A binder for this site on a HEPN domain-containing protein from Pseudomonadota faces two kinds of chemistry. A glycine-containing loop offers polar backbone but few side chains to grip, while the helices beside it mix hydrophobic residues with charged ones that are costly to bury unpaired. The binder here is a nanobody. All structures and changes in binding are computed, and none has been checked by experiment.

Target sequence: MYEKGRSFVMAGGLVKAYEGHRFVYLHLLCQGLECIGKALLLAHDYGKYEPILRKDFGHDLEVLVAEVDRNAGGPFLSSQSTSELKLLNAYYKRHMLRYGDAGDFNKESLQVCADHLHSDLVNCLTELNEIFATEKGDA

Starting nanobody: QLQLVESGGGLVQAGGSMRLSCAASGSIIGYVMGWHRQAPGKQRELVAAIDEDQIYYDDSVKGRFTISRDNTKNTVYLQMNSLKVEDTAVYYCARRQERSVPAPLYWGQGTQVTVSS

A model of the two together, with the target as the first chain:
């Protein structure tokens, strides 16, 4: 779960760096956040979250982040990233980033930014790698 | 190792006010600090949290409780107004172990708050 999420964020960075399609970039960041958030819930309390995630937690990234925040004693994302997420999640939970095109979004959605969200995810990846690497033990 | 020491708990009548303090043995700058509570027979729950740019309150305490901090004293406060019997709990101070990632919490010992009718 975590390694897939990390790969999505890294792939999003490559898409942006090579001036790839904007919606692919945004979608990869959202997929990355979804996988990372789910991995954090499982790492916190596997017995509680494994059944919930199997039954369909949904693709609502705001609900996911709120649950991560509860376990972490407060906000995971910066206020700027939270604002970006609210806009992205409106499209992501309806699968519009995956199947939509520019005609499926209003003018304001074409200006949707993920710079702060991307930066927050990148900034925490090194420490999250260490946490999940040490949890790969046989026990 | 970080130590968190709560104070200010006790007995108070419904409708009354109380201020909790949490003194940290190290810096709180850049960390998420929070107050949690555990009522008898219930799970510990997040009540309020504060970092450098955001404050969170549980819906059950919005408008009645105020979290604040003093970075020069490494102290976090919870001002509790309009107290209700259902606010009766052990209140715990917590600090996130890391600044930039959702990480486990350091916990204080707790302070009892009892609200009588």
């Amino acid at each position: 779960m975590y390694e897939k999420g990390r790969s999505f964020v890294m792939a999003g960075g490559l898409v942006k760096a090579y001036e790839g399609h904007r919606f692919v970039y945004l979608h990869l960041l959202c997929q990355g956040l979804e996988c990372i958030g789910k991995a954090l819930l499982l790492a916190h309390d596997y017995g509680k979250y494994e059944p919930i995630l199997r039954k369909d937690f949904g693709h609502d990234l705001e609900v996911l982040v709120a649950e991560v925040d509860r376990n972490a004693g407060g906000p995971f994302l910066s206020s700027q990233s939270t604002s970006e997420l609210k806009l992205l999640n409106a499209y992501y939970k309806r699968h519009m980033l995956r199947y939509g095109d520019a005609g499926d979004f209003n003018k304001e959605s074409l200006q949707v930014c993920a710079d702060h969200l991307h930066s927050d995810l990148v900034n925490c990846l090194t420490e999250l790698n260490e946490i999940f690497a040490t949890e790969k033990g046989d026990a | 190792q970080l130590q968190l020491v709560e104070s200010g708990g006790g007995l108070v009548q419904a409708g009354g006010s109380m201020r909790l303090s949490c003194a940290a043995s190290g810096s709180i700058i850049g960390y998420v600090m929070g107050w949690h509570r555990q009522a008898p027979g219930k799970q510990r729950e997040l009540v309020a949290a504060i970092d450098e740019d955001q404050i969170y309150y549980d819906d059950s305490v919005k408008g009645r409780f105020t979290i604040s901090r003093d970075n020069t004293k490494n102290t976090v406060y919870l001002q509790m107004n309009s107290l209700k019997v259902e606010d009766t709990a052990v209140y715990y101070c917590a600090r996130r172990q890391e600044r930039s990632v959702p990480a486990p919490l350091y916990w204080g010992q707790g302070t009892q708050v009892t609200v009588s009718s």

Numbering runs sequentially along each chain and follows no antibody scheme. The nanobody's CDR2 and CDR3 meet the target loop from Gly73 to Ser78, and CDR3 also reaches the helix carrying target Glu127. Each variant is compared with the baseline, the best design so far, and every substitution is in the nanobody.

## Variant 1: L105R

L105R puts a charge in CDR3, where Leu105 rests against target Ala72 and Gly73. Against the baseline, this variant is predicted to lose on affinity and is set aside. No reliable pose emerges, but these small, uncharged target residues probably offer arginine little compensation for shedding water.

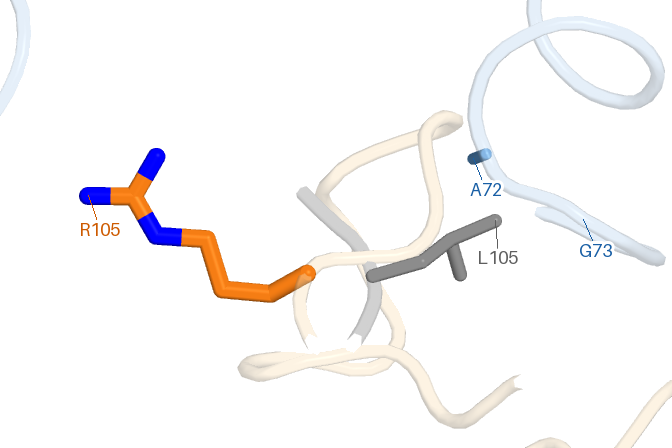
L105R is overlaid on the baseline pose near target Ala72 and Gly73, with the old side chain gray, the new one orange and target residues blue. Only one of the repeated predictions is pictured each time, with dashes for its possible hydrogen bonds; only those that persist from model to model count as bonds in the text.

## Variant 2: S100K

S100K lengthens a CDR3 serine that only grazes target Cys124. The substitution boosts predicted affinity and enters the baseline. Lys100 brushes target Phe76, Asn123 and Glu127. With such light contact, attraction to the glutamate is a likelier explanation than packing.

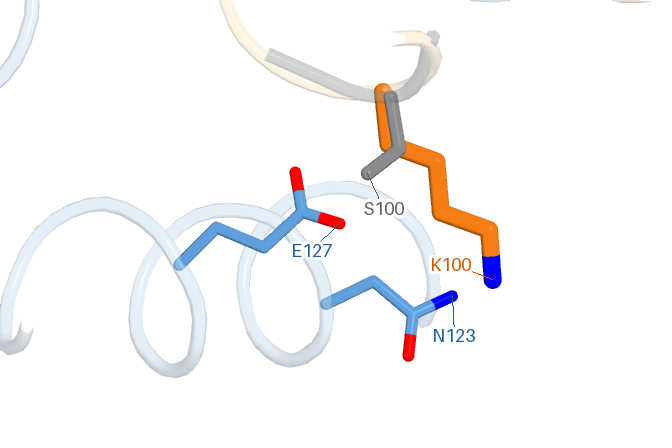
S100K is shown with target Asn123 and Glu127.

## Variant 3: A49T and P102I

A49T enlarges a CDR2 alanine that skims target Gly73 and Gly74, while P102I replaces a CDR3 proline seated against target Leu40, Val68 and Phe76. Modeling suggests that the pair greatly loosens binding, so neither is kept. The variant cannot be placed with confidence. Both new side chains branch close to the backbone, and either might crowd its surroundings.

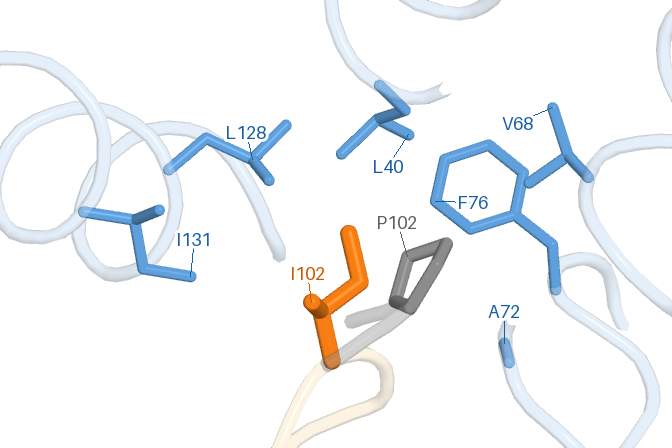
P102I is shown with target Leu40, Val68, Ala72, Phe76, Leu128 and Ile131.

## Variant 4: Y56W

Y56W widens the aromatic side chain of CDR2 Tyr56, which has no lasting target contact. The variant ties on predicted affinity, and the baseline keeps tyrosine. Trp56 reaches target Pro75, and nanobody Val101 picks up target Ile131, a reminder that added contacts need not bring a net gain.

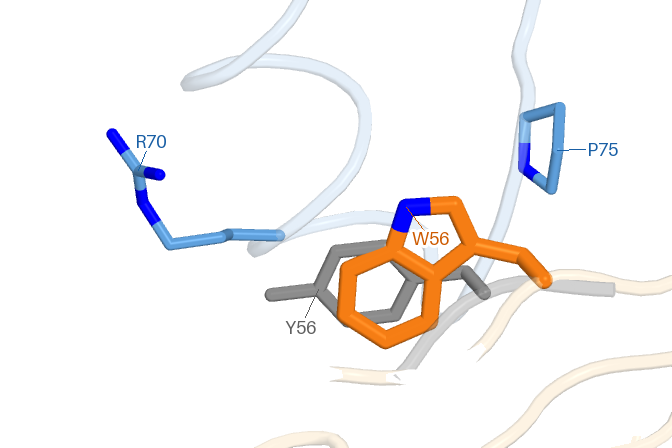
Y56W is shown with target Arg70 and Pro75.

## Variant 5: Q54I and V101L

Q54I replaces a CDR2 glutamine that lies against target Pro75 and Ser79 and hydrogen-bonds to the Leu77 backbone. V101L extends a CDR3 valine touching target Cys124, Glu127 and Leu128. Together they severely compromise predicted affinity and are dropped. There is no dependable pose. Isoleucine cannot make glutamine's side-chain hydrogen bond, though a poor fit of leucine could also contribute.

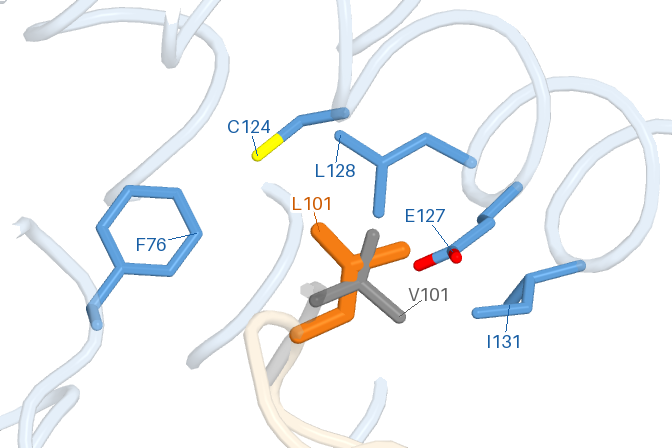
V101L is shown with target Phe76, Cys124, Glu127, Leu128 and Ile131.

## Variant 6: V32H, R96Y and K100F

V32H changes a CDR1 valine resting on target Gly74. In CDR3, R96Y replaces an arginine hydrogen-bonded to the backbone of target Ala72, Gly74 and Pro75, and K100F replaces the lysine near target Glu127. Modeling points to much looser binding, and the baseline stands. No clear pose results. Losing the arginine's bonds is a plausible cause, but this variant cannot separate the substitutions.

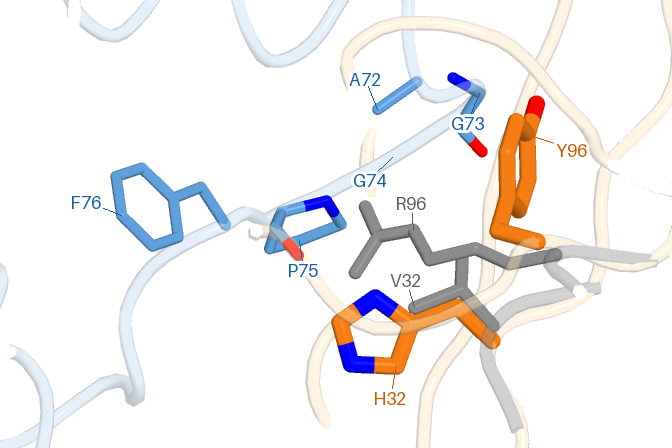
R96Y and V32H are overlaid on the baseline pose with target Ala72, Gly73, Gly74, Pro75 and Phe76.

## Variant 7: V101F and P102L

V101F and P102L enlarge adjacent CDR3 residues. Val101 meets target Cys124, Glu127 and Leu128, while Pro102 meets target Leu40, Val68 and Phe76. The variant loses heavily on predicted affinity and is discarded. Its pose is uncertain, but the combined bulk may exceed what this largely hydrophobic patch can hold.

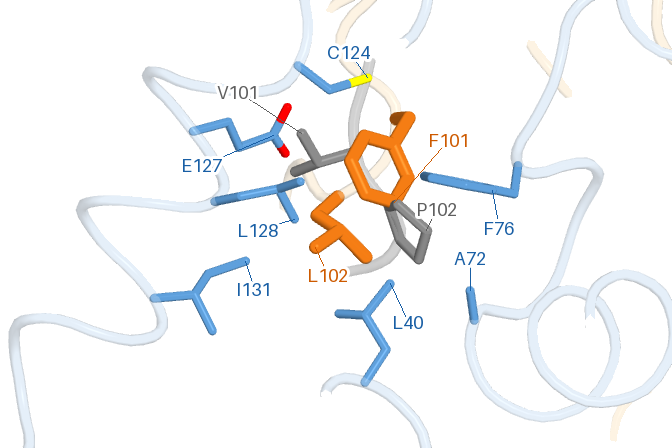
V101F and P102L are shown with target Leu40, Ala72, Phe76, Cys124, Glu127, Leu128 and Ile131.

## Variant 8: R96N

R96N alone changes the CDR3 arginine bonded to the backbone of target Ala72, Gly74 and Pro75. It sharply compromises predicted affinity, so arginine stays. No trustworthy pose is found. Asparagine can donate hydrogen bonds too, but it probably lacks the reach and positive charge that suit arginine to backbone carbonyls.

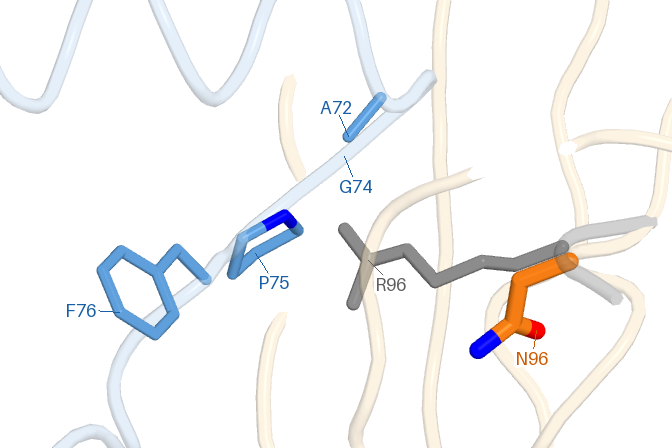
R96N is overlaid on the baseline pose with target Ala72, Gly74, Pro75 and Phe76.

## Variant 9: I55T

I55T puts a smaller, polar residue in place of CDR2 Ile55, which makes no persistent target contact. The modeled complex suggests essentially unchanged binding, and the baseline is retained. Thr55 also stays clear of the target, which likely explains the tolerance.

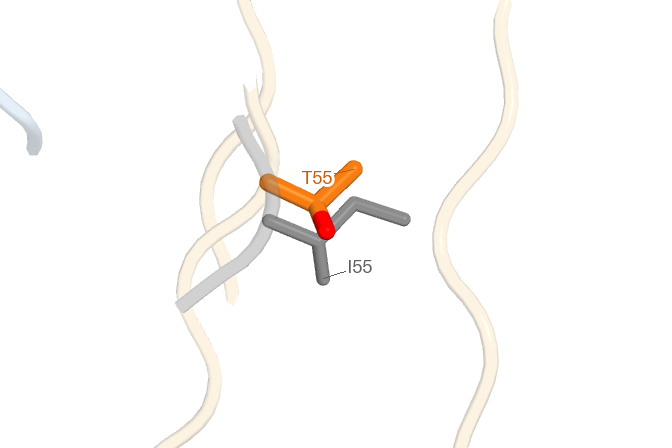
I55T is shown with no target residue close enough to draw.

## Variant 10: V32H

V32H now appears alone, replacing the CDR1 valine against target Gly74. The variant loses badly on predicted affinity and is not kept. Although its pose is unresolved, the larger, more polar ring probably fits poorly so near the target backbone. This substitution could by itself have accounted for the loss in variant 6.

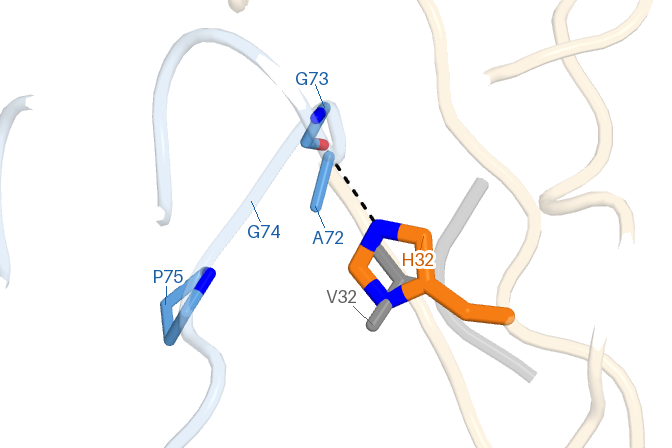
V32H is shown with target Ala72, Gly73, Gly74 and Pro75.

## Variant 11: E98R, K100N and A103F

In CDR3, E98R reverses a negative charge near target Glu127, K100N removes the lysine brushing that same residue, and A103F enlarges an alanine grazing target Ala72. The set strongly compromises predicted affinity and is dropped, with no credible pose to inspect. Relieving charge repulsion ought to help, so any such benefit seems outweighed, perhaps by added bulk or the missing lysine.

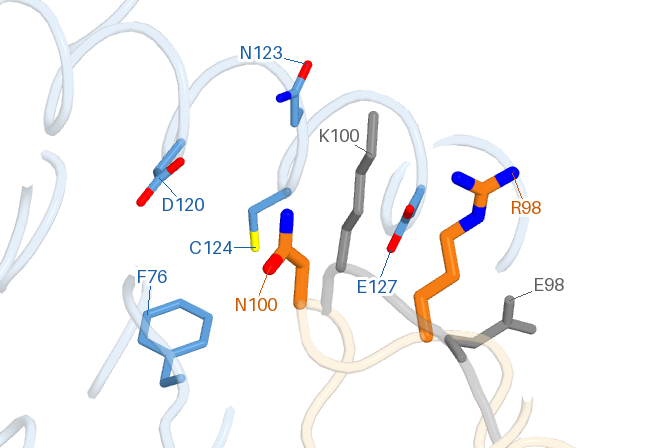
K100N and E98R are shown with target Phe76, Asp120, Asn123, Cys124 and Glu127.

## Variant 12: D51Y

D51Y places an aromatic ring where CDR2 Asp51 lightly meets target Pro75. Modeling indicates far looser binding, so aspartate remains. The variant has no settled pose, and the faint original contact does not explain the loss. Tyrosine may simply lack room.

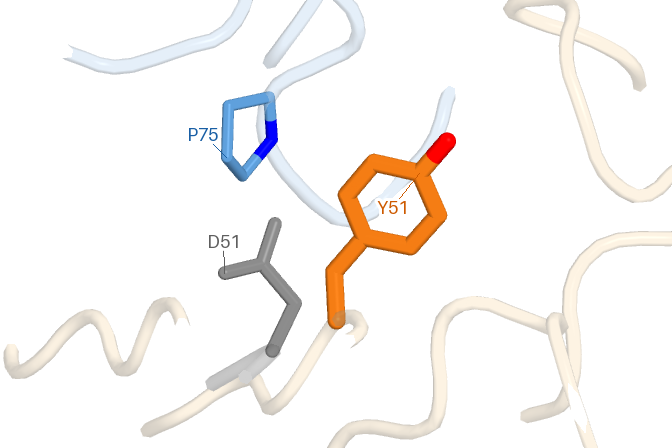
D51Y is shown with target Pro75.

## Variant 13: M33F and R96G

M33F alters a CDR1 methionine with no stable target contact, while R96G removes the CDR3 side chain bonded to target Ala72, Gly74 and Pro75. The variant falls far behind on predicted affinity and is rejected. It yields no reliable pose. The loss agrees with that of R96N, though Phe33 may add a cost of its own.

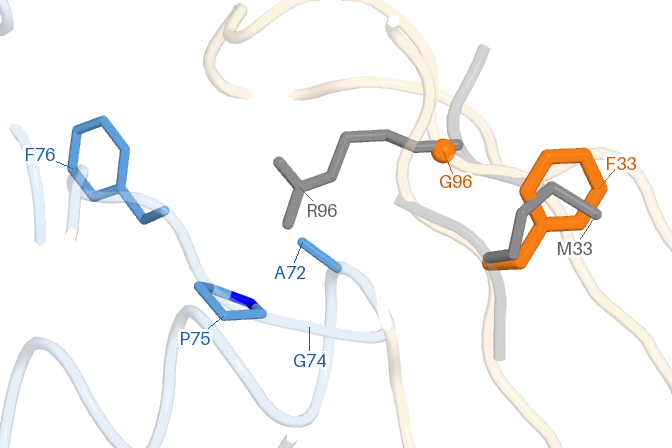
R96G and M33F are overlaid on the baseline pose with target Ala72, Gly74, Pro75 and Phe76.

## Variant 14: Y56I, Q97E and P102L

Y56I in CDR2 and Q97E in CDR3 change residues without lasting target contacts, while P102L replaces the proline against target Leu40, Val68 and Phe76. The combination boosts predicted affinity and becomes the baseline.

Ile56 lies against target Asp69, Gly74 and Pro75, Leu102 meets target Leu40, Glu127, Leu128 and Ile131, and Glu97 stays unengaged. Nanobody Leu46 and Val101 gain contact with target Arg70 and Phe76, respectively, and Gln54 hydrogen-bonds to target Thr82. In exchange, nanobody Val32 and Arg96 release target Gly74, and Asp53 loses its bond to the backbone of target Ser79.

The new packing plausibly outweighs these losses, though no single substitution can take the credit. Leucine is evidently acceptable at position 102 here, which casts suspicion on Phe101, or the pairing, in variant 7.

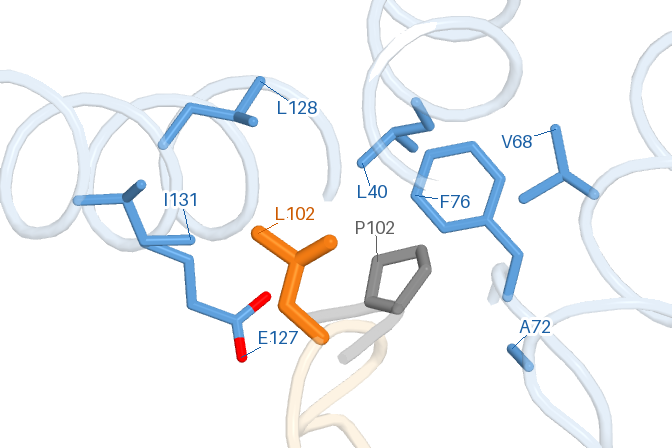
P102L is shown with target Leu40, Val68, Ala72, Phe76, Glu127, Leu128 and Ile131.

## Variant 15: I56W and L102A

I56W enlarges the CDR2 residue on target Asp69, Gly74 and Pro75, while L102A trims the CDR3 residue on target Leu40, Glu127, Leu128 and Ile131. The modeled complex suggests that the pair tightens binding, and both are carried forward.

Trp56 covers target Asp69, Arg70 and Pro75 and hydrogen-bonds to the Ala66 backbone. The backbone of Ala102 bonds to target Glu127. Nanobody Val32 and Arg96 regain target Gly74, and Val101 meets target Leu128. Since tryptophan alone only tied in variant 4, it may need this context, with a small residue at 102 letting CDR3 settle differently.

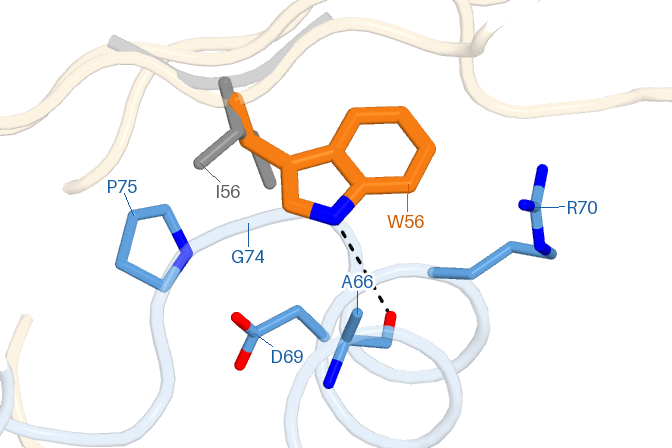
I56W is shown with target Ala66, Asp69, Arg70, Gly74 and Pro75.

## Variant 16: R96F

R96F puts a nonpolar ring where CDR3 Arg96 bonds to the backbone of target Ala72, Gly74 and Pro75. It severely compromises predicted affinity and is discarded. No convincing pose emerges. Phenylalanine's side chain has no hydrogen-bond donor, so bulk alone apparently cannot stand in for arginine.

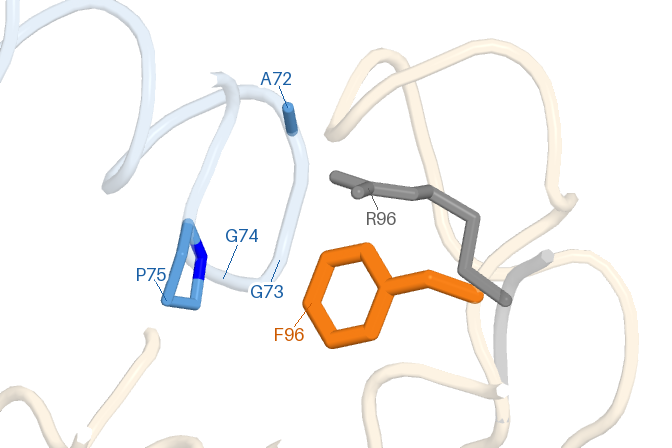
R96F is overlaid on the baseline pose with target Ala72, Gly73, Gly74 and Pro75.

## Variant 17: D53Y and R99E

D53Y replaces a CDR2 aspartate hydrogen-bonded to target Ser79, and R99E reverses the charge of a CDR3 arginine lying against target Ser78. Modeling suggests much looser binding, and neither is kept. Without a firm pose, the lost hydrogen bond and extra negative charge near an acidic target helix are both possible causes.

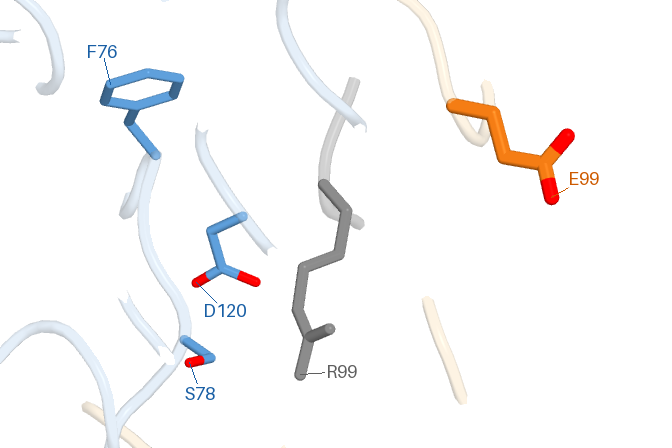
R99E is overlaid on the baseline pose with target Phe76, Ser78 and Asp120.

## Variant 18: R99I, V101I and L105T

R99I and L105T replace CDR3 residues touching target Ser78 and Gly73, respectively. V101I enlarges the valine that contacts target Leu40, Phe76 and Leu128 and bonds through its backbone to Glu127. The variant loses by a wide margin on predicted affinity, leaving the baseline unchanged.

Ile99 only skims target Phe76 and Glu127, and Thr105 disengages. Ile101 keeps most of valine's contacts but trades target Leu128 for Ile131, while Arg96 gains packing against target Ala72. Weaker contact at 99 and 105 may be responsible, though neither change is isolated.

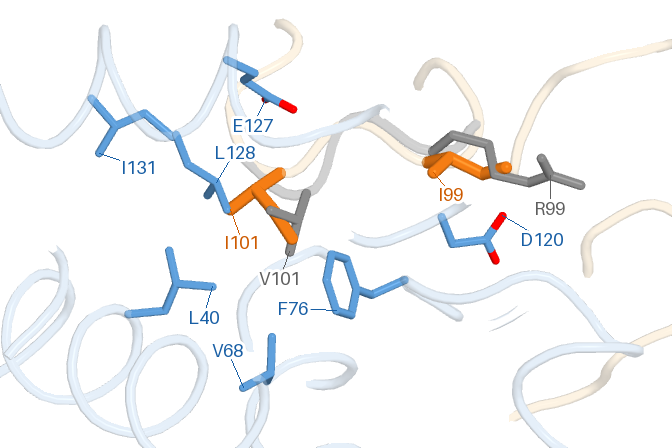
V101I and R99I are shown with target Leu40, Val68, Phe76, Asp120, Glu127, Leu128 and Ile131.

## What the predictions favor

Variant 15 is the best design overall, differing from the start by Y56W, Q97E, S100K and P102A. Its predicted binding is far better than that of the starting nanobody, and its interface is modeled with moderate confidence.

Final nanobody: QLQLVESGGGLVQAGGSMRLSCAASGSIIGYVMGWHRQAPGKQRELVAAIDEDQIWYDDSVKGRFTISRDNTKNTVYLQMNSLKVEDTAVYYCARREERKVAAPLYWGQGTQVTVSS

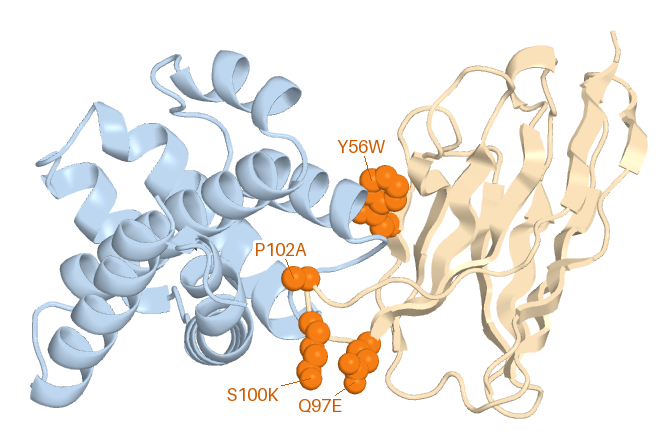
The final complex is shown with the target pale blue, the nanobody pale orange and the side chains that differ from the start as orange spheres.

Along the target loop, the predictions most clearly favor arginine at nanobody position 96, donating hydrogen bonds to the backbone. They also favor aliphatic side chains, Val32 and Leu105, against the target's glycines. In CDR2, the preferred design keeps polar Asp53 and Gln54 bonded around target Leu77, Ser79 and Thr82. Nanobody Trp56 and framework Leu46 lie against target Arg70, which forms a salt bridge with nanobody Asp58.

Near target Glu127, the favored arrangement is a positive Lys100 followed by compact Val101 and Ala102. The valine covers hydrophobic target residues, and both small residues bond to the glutamate through their backbones.

The predictions argue against replacing Arg96, placing rings at 32 or 51, or putting arginine at 105. Less certainly, because these changes came in combinations, they also disfavor enlarging Val101 or giving up the polar side chains at 53, 54 and 99.